The starting design is an antibody Fv set against a glutathione transferase from Acrobeloides nanus. What follows is an in silico exercise: the structures and the binding outcomes are a model's predictions, and none has been measured.

Target: MVLAGCSEEDKETCFKEKFMPAVEKTFPVLIRYLRESESGFFFKSGVSWVDFFIANKVLSLNGFHPELFEKYNELKEHCDRVHSLPQLKNYLEKREKTPF

Starting design: VH: EVQLQESGPSLVKPSQTLSLTCSVTGDSITIFYESWIRKFPGNKLEYMGYIDSRGDTYYHPSLKSRISITRDTSKNQYYLQLNSVTTEDTATYYCARMQNFYWGQGTSVTVSS VL: DIVLTQSPATLSVTPGDSVSLSCRASQSVEEYLHWYQQKSHESPRLLIKYADILRSGIPSRFSGSGSGTDFTLSINSVETEDFGMYFCQQNKNLPLTFGGGTKLEIK

H: and L: mark the antibody's heavy and light chains, and residues without a prefix belong to the target. Numbering runs sequentially along each chain.

The heavy chain meets the target mainly through CDR-H1, where H:I31 rests on R81 and L85, and H:F32 on G40 and R81. Nearby, H:S53 hydrogen-bonds to S84. The light chain gathers around the helical residue R35, with L:E31 forming a salt bridge and L:Y50 and L:I53 lying against it. L:Y32 hydrogen-bonds to E74, while L:K49 and L:S56 engage E38 in a target loop. Each candidate is built on, and compared with, the incumbent, the best design so far.

Q: What does L:Y50E do in CDR-L2?

A: Predicted affinity falls sharply. The tyrosine lay against R35, and with glutamate the model finds no reliable pose. An acid might seem a natural partner for arginine, but the result suggests that the broad aromatic face matters more here.

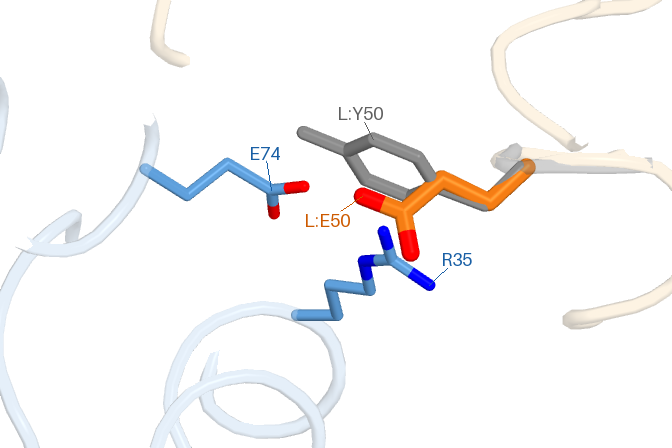
L:Y50E is overlaid on the earlier pose near R35 and E74, with the old side chain gray, the new one orange and target residues blue. Only one of the repeated predictions is pictured each time, with dashes for its possible hydrogen bonds; the description keeps to bonds found in a majority of the models.

Q: What about H:I31L/H:Y33R in CDR-H1?

A: This candidate is predicted to bind better and becomes the incumbent. H:L31 keeps the contacts with R81 and L85, adds S84, and hydrogen-bonds to R81 through its backbone. H:Y33 had no lasting partner, whereas the long, positive H:R33 forms a salt bridge with E77. Elsewhere, CDR-H3 picks up E38 and H:S53 lets go of S84. Either substitution, or both, could explain the gain.

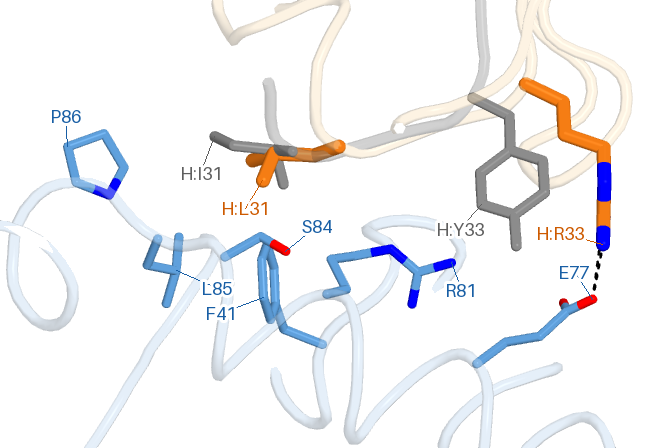
H:I31L/H:Y33R is shown with E77, R81, S84 and L85.

Q: How does L:Y32H fare in CDR-L1?

A: Computed binding is about level, so the incumbent stays. The tyrosine hydrogen-bonds to R35 and E74 in the incumbent, while the shorter histidine only grazes them. Those bonds may contribute little, perhaps because water can satisfy the same groups.

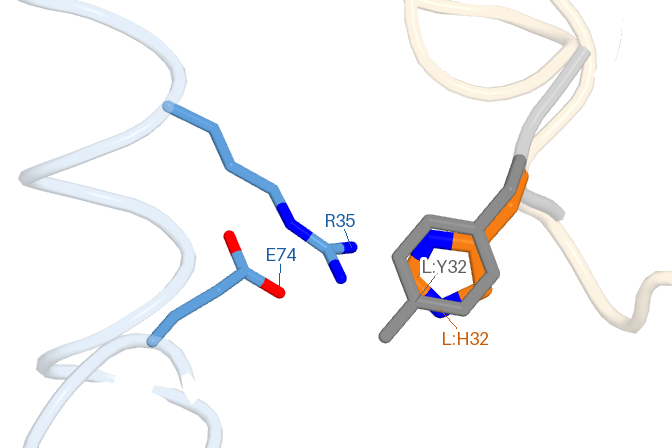
L:Y32H is shown beside R35 and E74.

Q: What comes of L:E31W/L:Y50D?

A: It is a far poorer predicted binder. The pair removes both the salt bridge to R35 and the ring lying against it, and no convincing pose emerges. That echoes L:Y50E, though the bulky tryptophan may share responsibility.

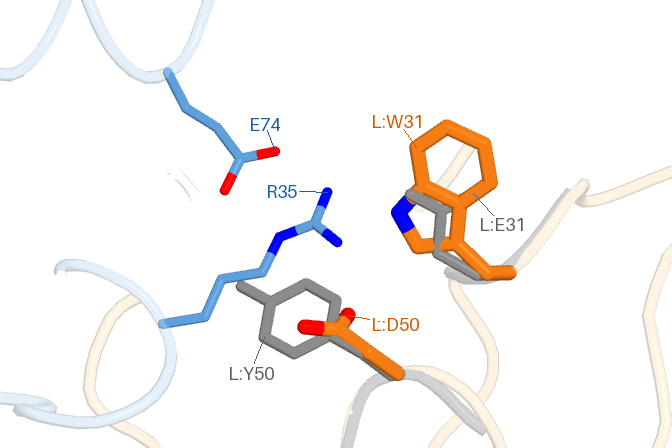
L:E31W/L:Y50D is overlaid on the earlier pose near R35 and E74.

Q: And two phenylalanines, H:L31F/L:R55F?

A: Computed binding goes down steeply. H:L31 sat against R81, S84 and L85, and L:R55 in CDR-L2 formed a salt bridge with E38, which phenylalanine cannot do. Without a trustworthy pose, the new contacts are unknown.

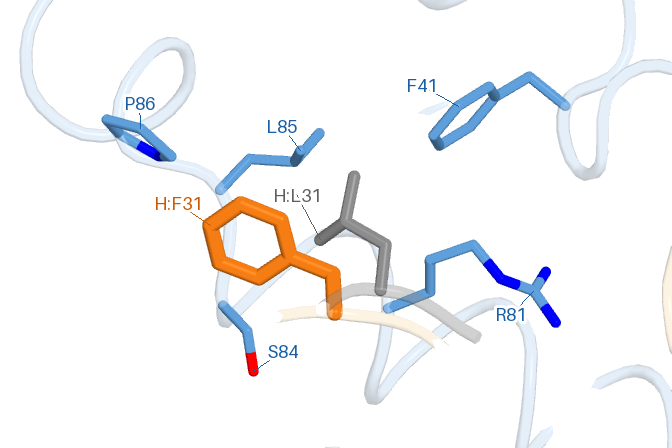
H:L31F is shown with F41, R81, S84 and L85.

Q: What happens with H:F101W/L:R55S?

A: Predicted affinity falls. In CDR-H3, either ring at H:101 only brushes E38. Serine at L:55 hydrogen-bonds to E38 but gives up the arginine's salt bridge and packing, and neighboring contacts with E38 rearrange. The lost charge pairing is a plausible cause, though it is not tested alone.

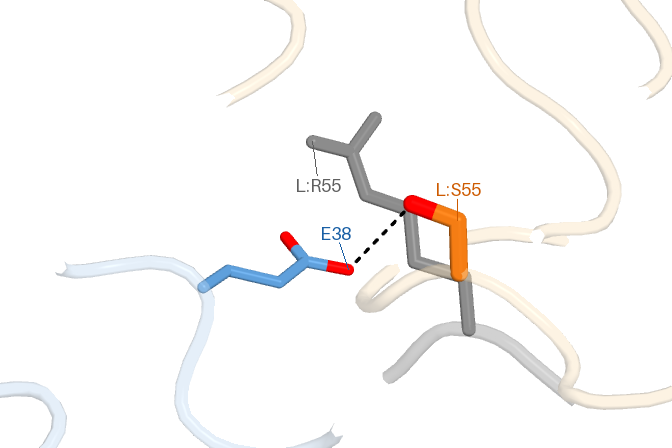
L:R55S is shown next to E38.

Q: How about H:F32Y/L:Y50K?

A: The candidate is predicted to bind much worse. H:F32 nestled against S39, G40 and R81, where an added hydroxyl might not fit, and lysine replaces the ring beside R35 with a like charge. The model cannot place this variant with confidence, so both explanations are tentative.

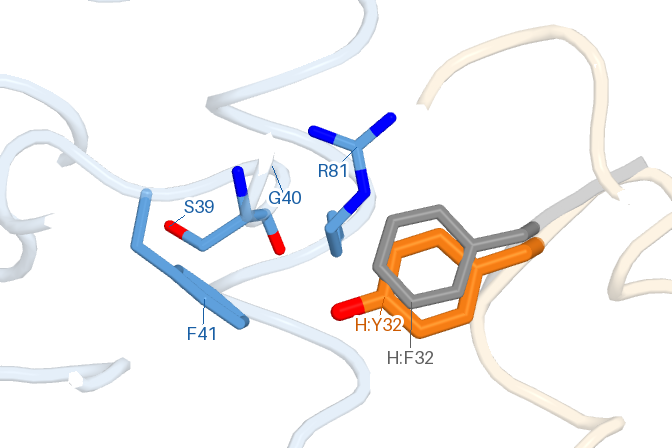
H:F32Y is overlaid on the earlier pose near S39, G40 and R81.

Q: Where does H:L31F/L:I53L land?

A: Computed binding goes down. H:F31 makes the same contacts as leucine, but its neighbor H:F32 loses G40. In CDR-L2, L:I53 only skimmed R32 in the incumbent, while L:L53 settles against E36.

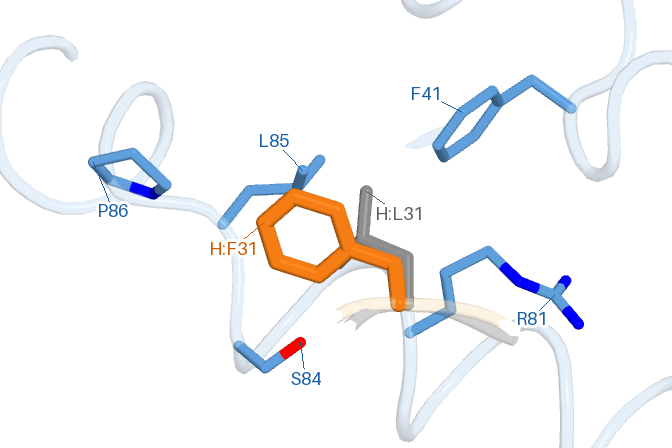
H:L31F is shown among F41, R81, S84 and L85.

Q: What does L:I53L do alone?

A: Predicted affinity rises, making this the incumbent. Leucine trades the glancing touch on R32 for packing against R35 and E36, although H:L31 slips off S84. Branching farther from the backbone probably helps it reach the carbon stems of those charged residues. The comparison also pins the previous loss on H:L31F, whose ring may be too bulky.

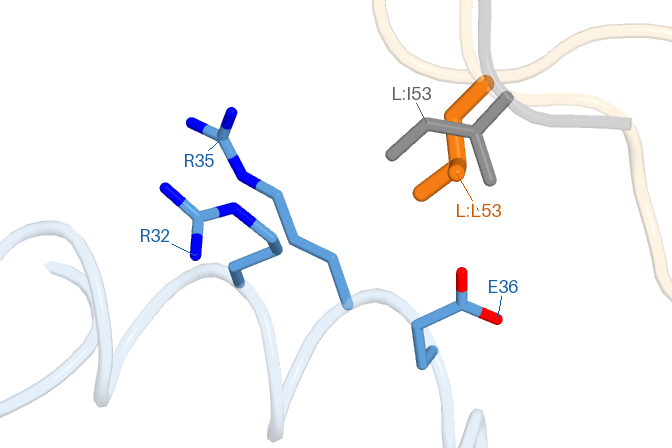
L:I53L is shown with R32, R35 and E36.

Q: What follows from L:Y32I/L:Y50L?

A: This is a much poorer predicted binder. L:I32 touches R35 but cannot hydrogen-bond to E74, and L:L50 reaches R35 and E36. Across the interface, H:F32 loses S39 and G40, and like charges draw together: H:D52 with E77, and H:R54 with K76. Nonpolar contact with R35 apparently does not replace what the two tyrosines provide.

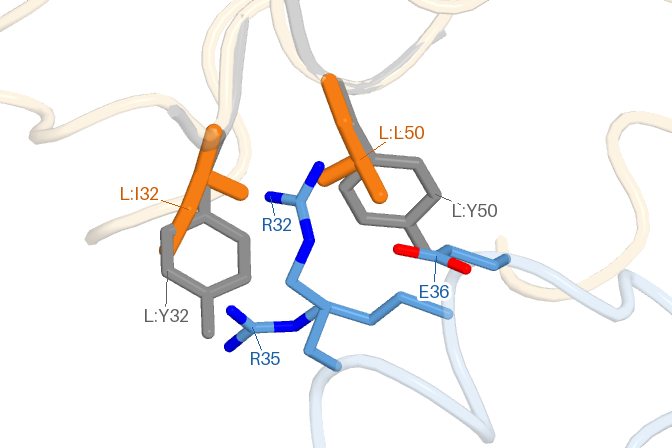
L:Y32I/L:Y50L is shown near R32, R35 and E36, with the old binder overlaid on the new pose.

Q: What is the effect of L:E31F/L:R55N?

A: Predicted affinity drops a long way. The salt bridges to R35 and E38 both vanish, leaving L:F31 against R32 and L:N55 without a stable partner. The pose shifts, and the same two like-charge pairs appear. Together, the lost bridges may have helped hold the light chain in register.

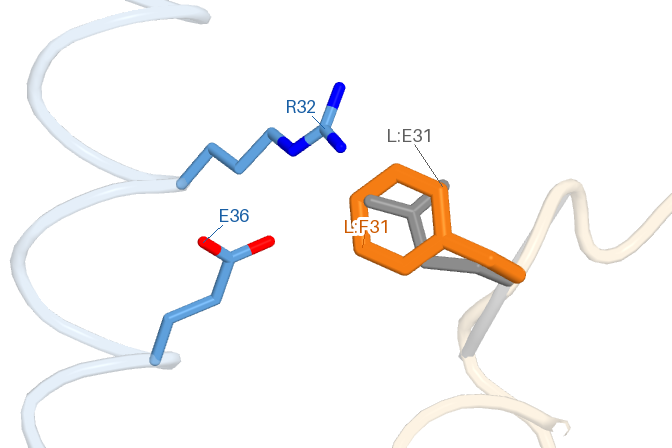
L:E31F is shown near R32 and E36, with the old binder overlaid on the new pose.

Q: And two asparagines, L:E31N/L:K49N?

A: Computed binding goes far down. L:N31 loses the bridge to R35 and hardly reaches E36. The framework residue L:K49 held both the R35 backbone and the E38 charge, whereas asparagine keeps only a hydrogen bond to E38. The antibody adopts a different pose, suggesting that short, neutral amides cannot stand in for this charged pair.

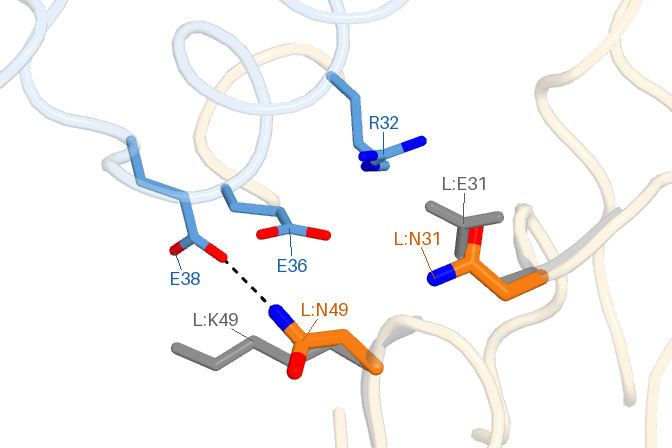
L:E31N/L:K49N is shown near R32, E36 and E38, with the old binder overlaid on the new pose.

Q: What does H:L31V/H:F32L bring?

A: It is predicted to bind far worse. Valine touches F41 and R81 but loses L85 and the backbone hydrogen bond. Leucine at H:32 keeps R81 but loses S39 and G40. The smaller side chains seem to leave this patch underfilled.

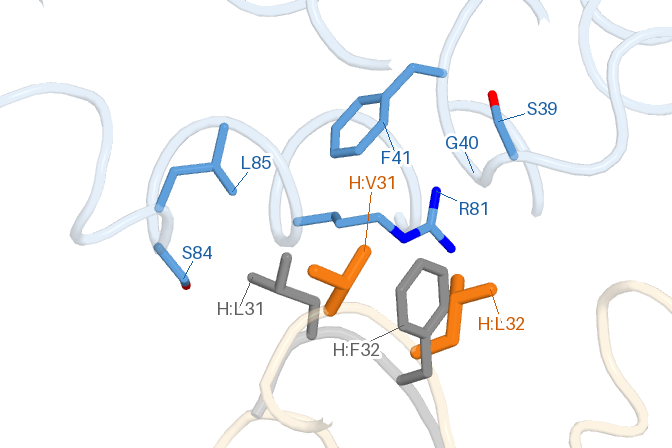
H:L31V/H:F32L is shown with S39, G40, F41, R81 and L85.

Q: How does H:L31I/H:R33F compare?

A: Predicted affinity falls. Isoleucine still lies against R81 and L85 but lacks the backbone hydrogen bond, and H:F33 finds no lasting contact to replace the E77 salt bridge. CDR-H3 also loses contacts with E38. This roughly undoes the earlier CDR-H1 gain, again without separating the two positions.

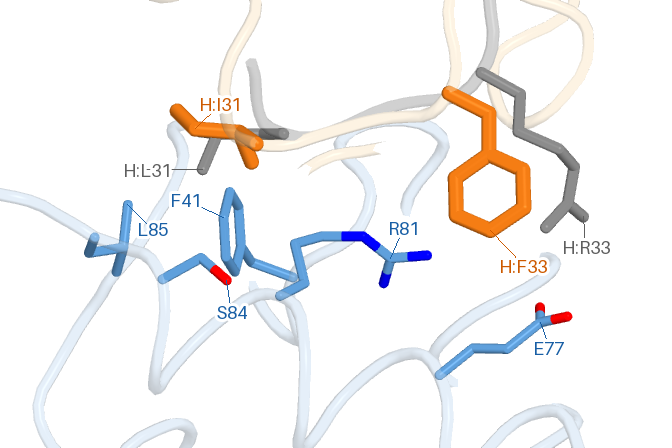
H:L31I/H:R33F is shown with E77, R81, S84 and L85.

Q: What about H:L31G/L:L53P?

A: Computed binding goes down heavily, and no dependable pose is found. One leucine covered R81 and L85, the other R35 and E36. Glycine offers no side chain and proline constrains the backbone, so both packing and loop shape may suffer.

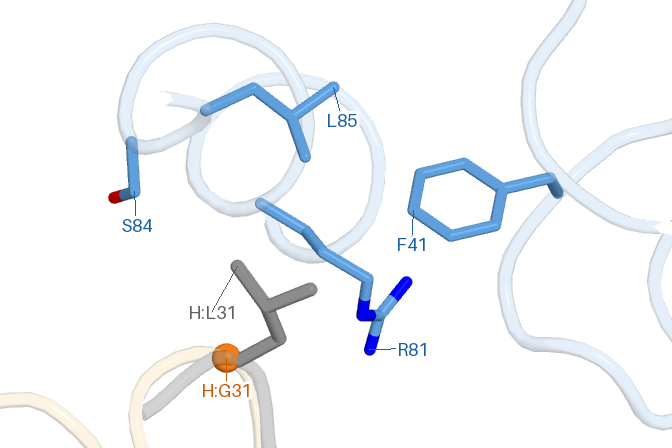
H:L31G is overlaid on the earlier pose near F41, R81, S84 and L85.

Q: What does L:N91S do in CDR-L3?

A: Predicted affinity is essentially unchanged, and the incumbent stands. Neither asparagine nor serine makes steady contact with the target, which fits the flat result.

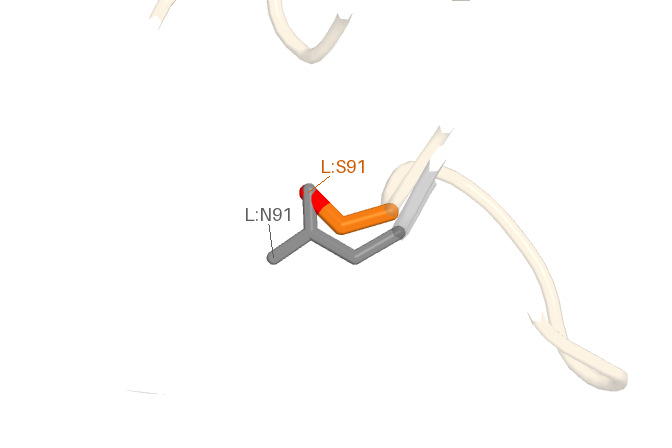
L:N91S is shown with no target residue close enough to draw.

Q: How does H:S53T/H:N100Q fare?

A: It is a better predicted binder and takes over as the incumbent. In CDR-H2, H:S53 had no steady contact, and threonine just brushes D80 and S84. In CDR-H3, H:N100 leaned on E38, while the longer glutamine hydrogen-bonds to the backbone of E38 and S39. Other contacts shuffle, with H:L31 regaining S84 and L:R55 no longer packing against E38. The glutamine's bonds are an appealing explanation, but neither substitution is tested separately.

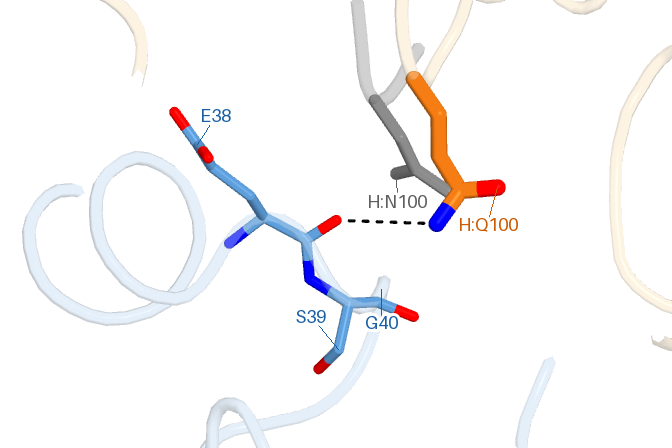
H:N100Q is shown with E38, S39 and G40.

That candidate is the best overall, carrying H:I31L/H:Y33R/H:S53T/H:N100Q/L:I53L. It is predicted to bind far better than the start, with moderate confidence in the modelled interface.

Final design: VH: EVQLQESGPSLVKPSQTLSLTCSVTGDSITLFRESWIRKFPGNKLEYMGYIDTRGDTYYHPSLKSRISITRDTSKNQYYLQLNSVTTEDTATYYCARMQQFYWGQGTSVTVSS VL: DIVLTQSPATLSVTPGDSVSLSCRASQSVEEYLHWYQQKSHESPRLLIKYADLLRSGIPSRFSGSGSGTDFTLSINSVETEDFGMYFCQQNKNLPLTFGGGTKLEIK

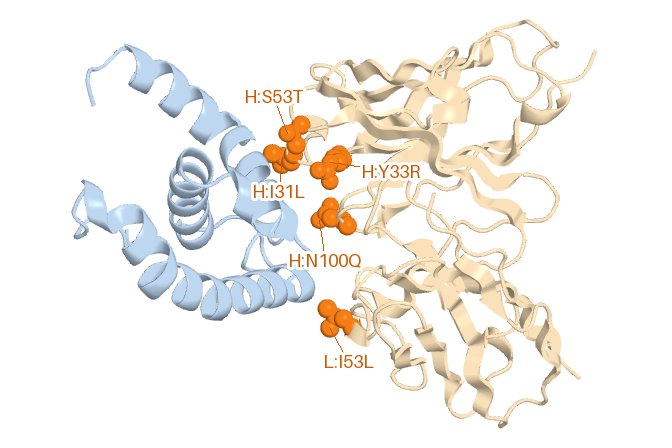
The whole final complex is shown with the target pale blue, the binder pale orange and side chains that differ from the start as orange spheres.

On this charged target surface, the predictions favor a binder that combines matching charges with well-sized packing groups. Around R35 and E36, they favor an aromatic ring at L:50, leucine at L:53 and an acid at L:31. The E38 loop is served by a positive L:K49 and hydrogen bonds from L:S56 and H:Q100. E77 pairs with H:R33 and hydrogen-bonds to H:Q99, while the patch formed by G40, R81, S84 and L85 suits leucine at H:31 beside phenylalanine at H:32. Histidine is tolerated at L:32, as is serine at L:91.

The predictions argue against replacing L:Y50 with a non-aromatic residue, enlarging H:L31 to phenylalanine, shrinking the H:31 and H:32 pair, or removing the charges at L:31, L:49 and L:55. Much of that evidence comes from paired substitutions, so it is firmest for the effects that can be isolated: L:I53L helps predicted binding, while L:Y50E and H:L31F hurt it.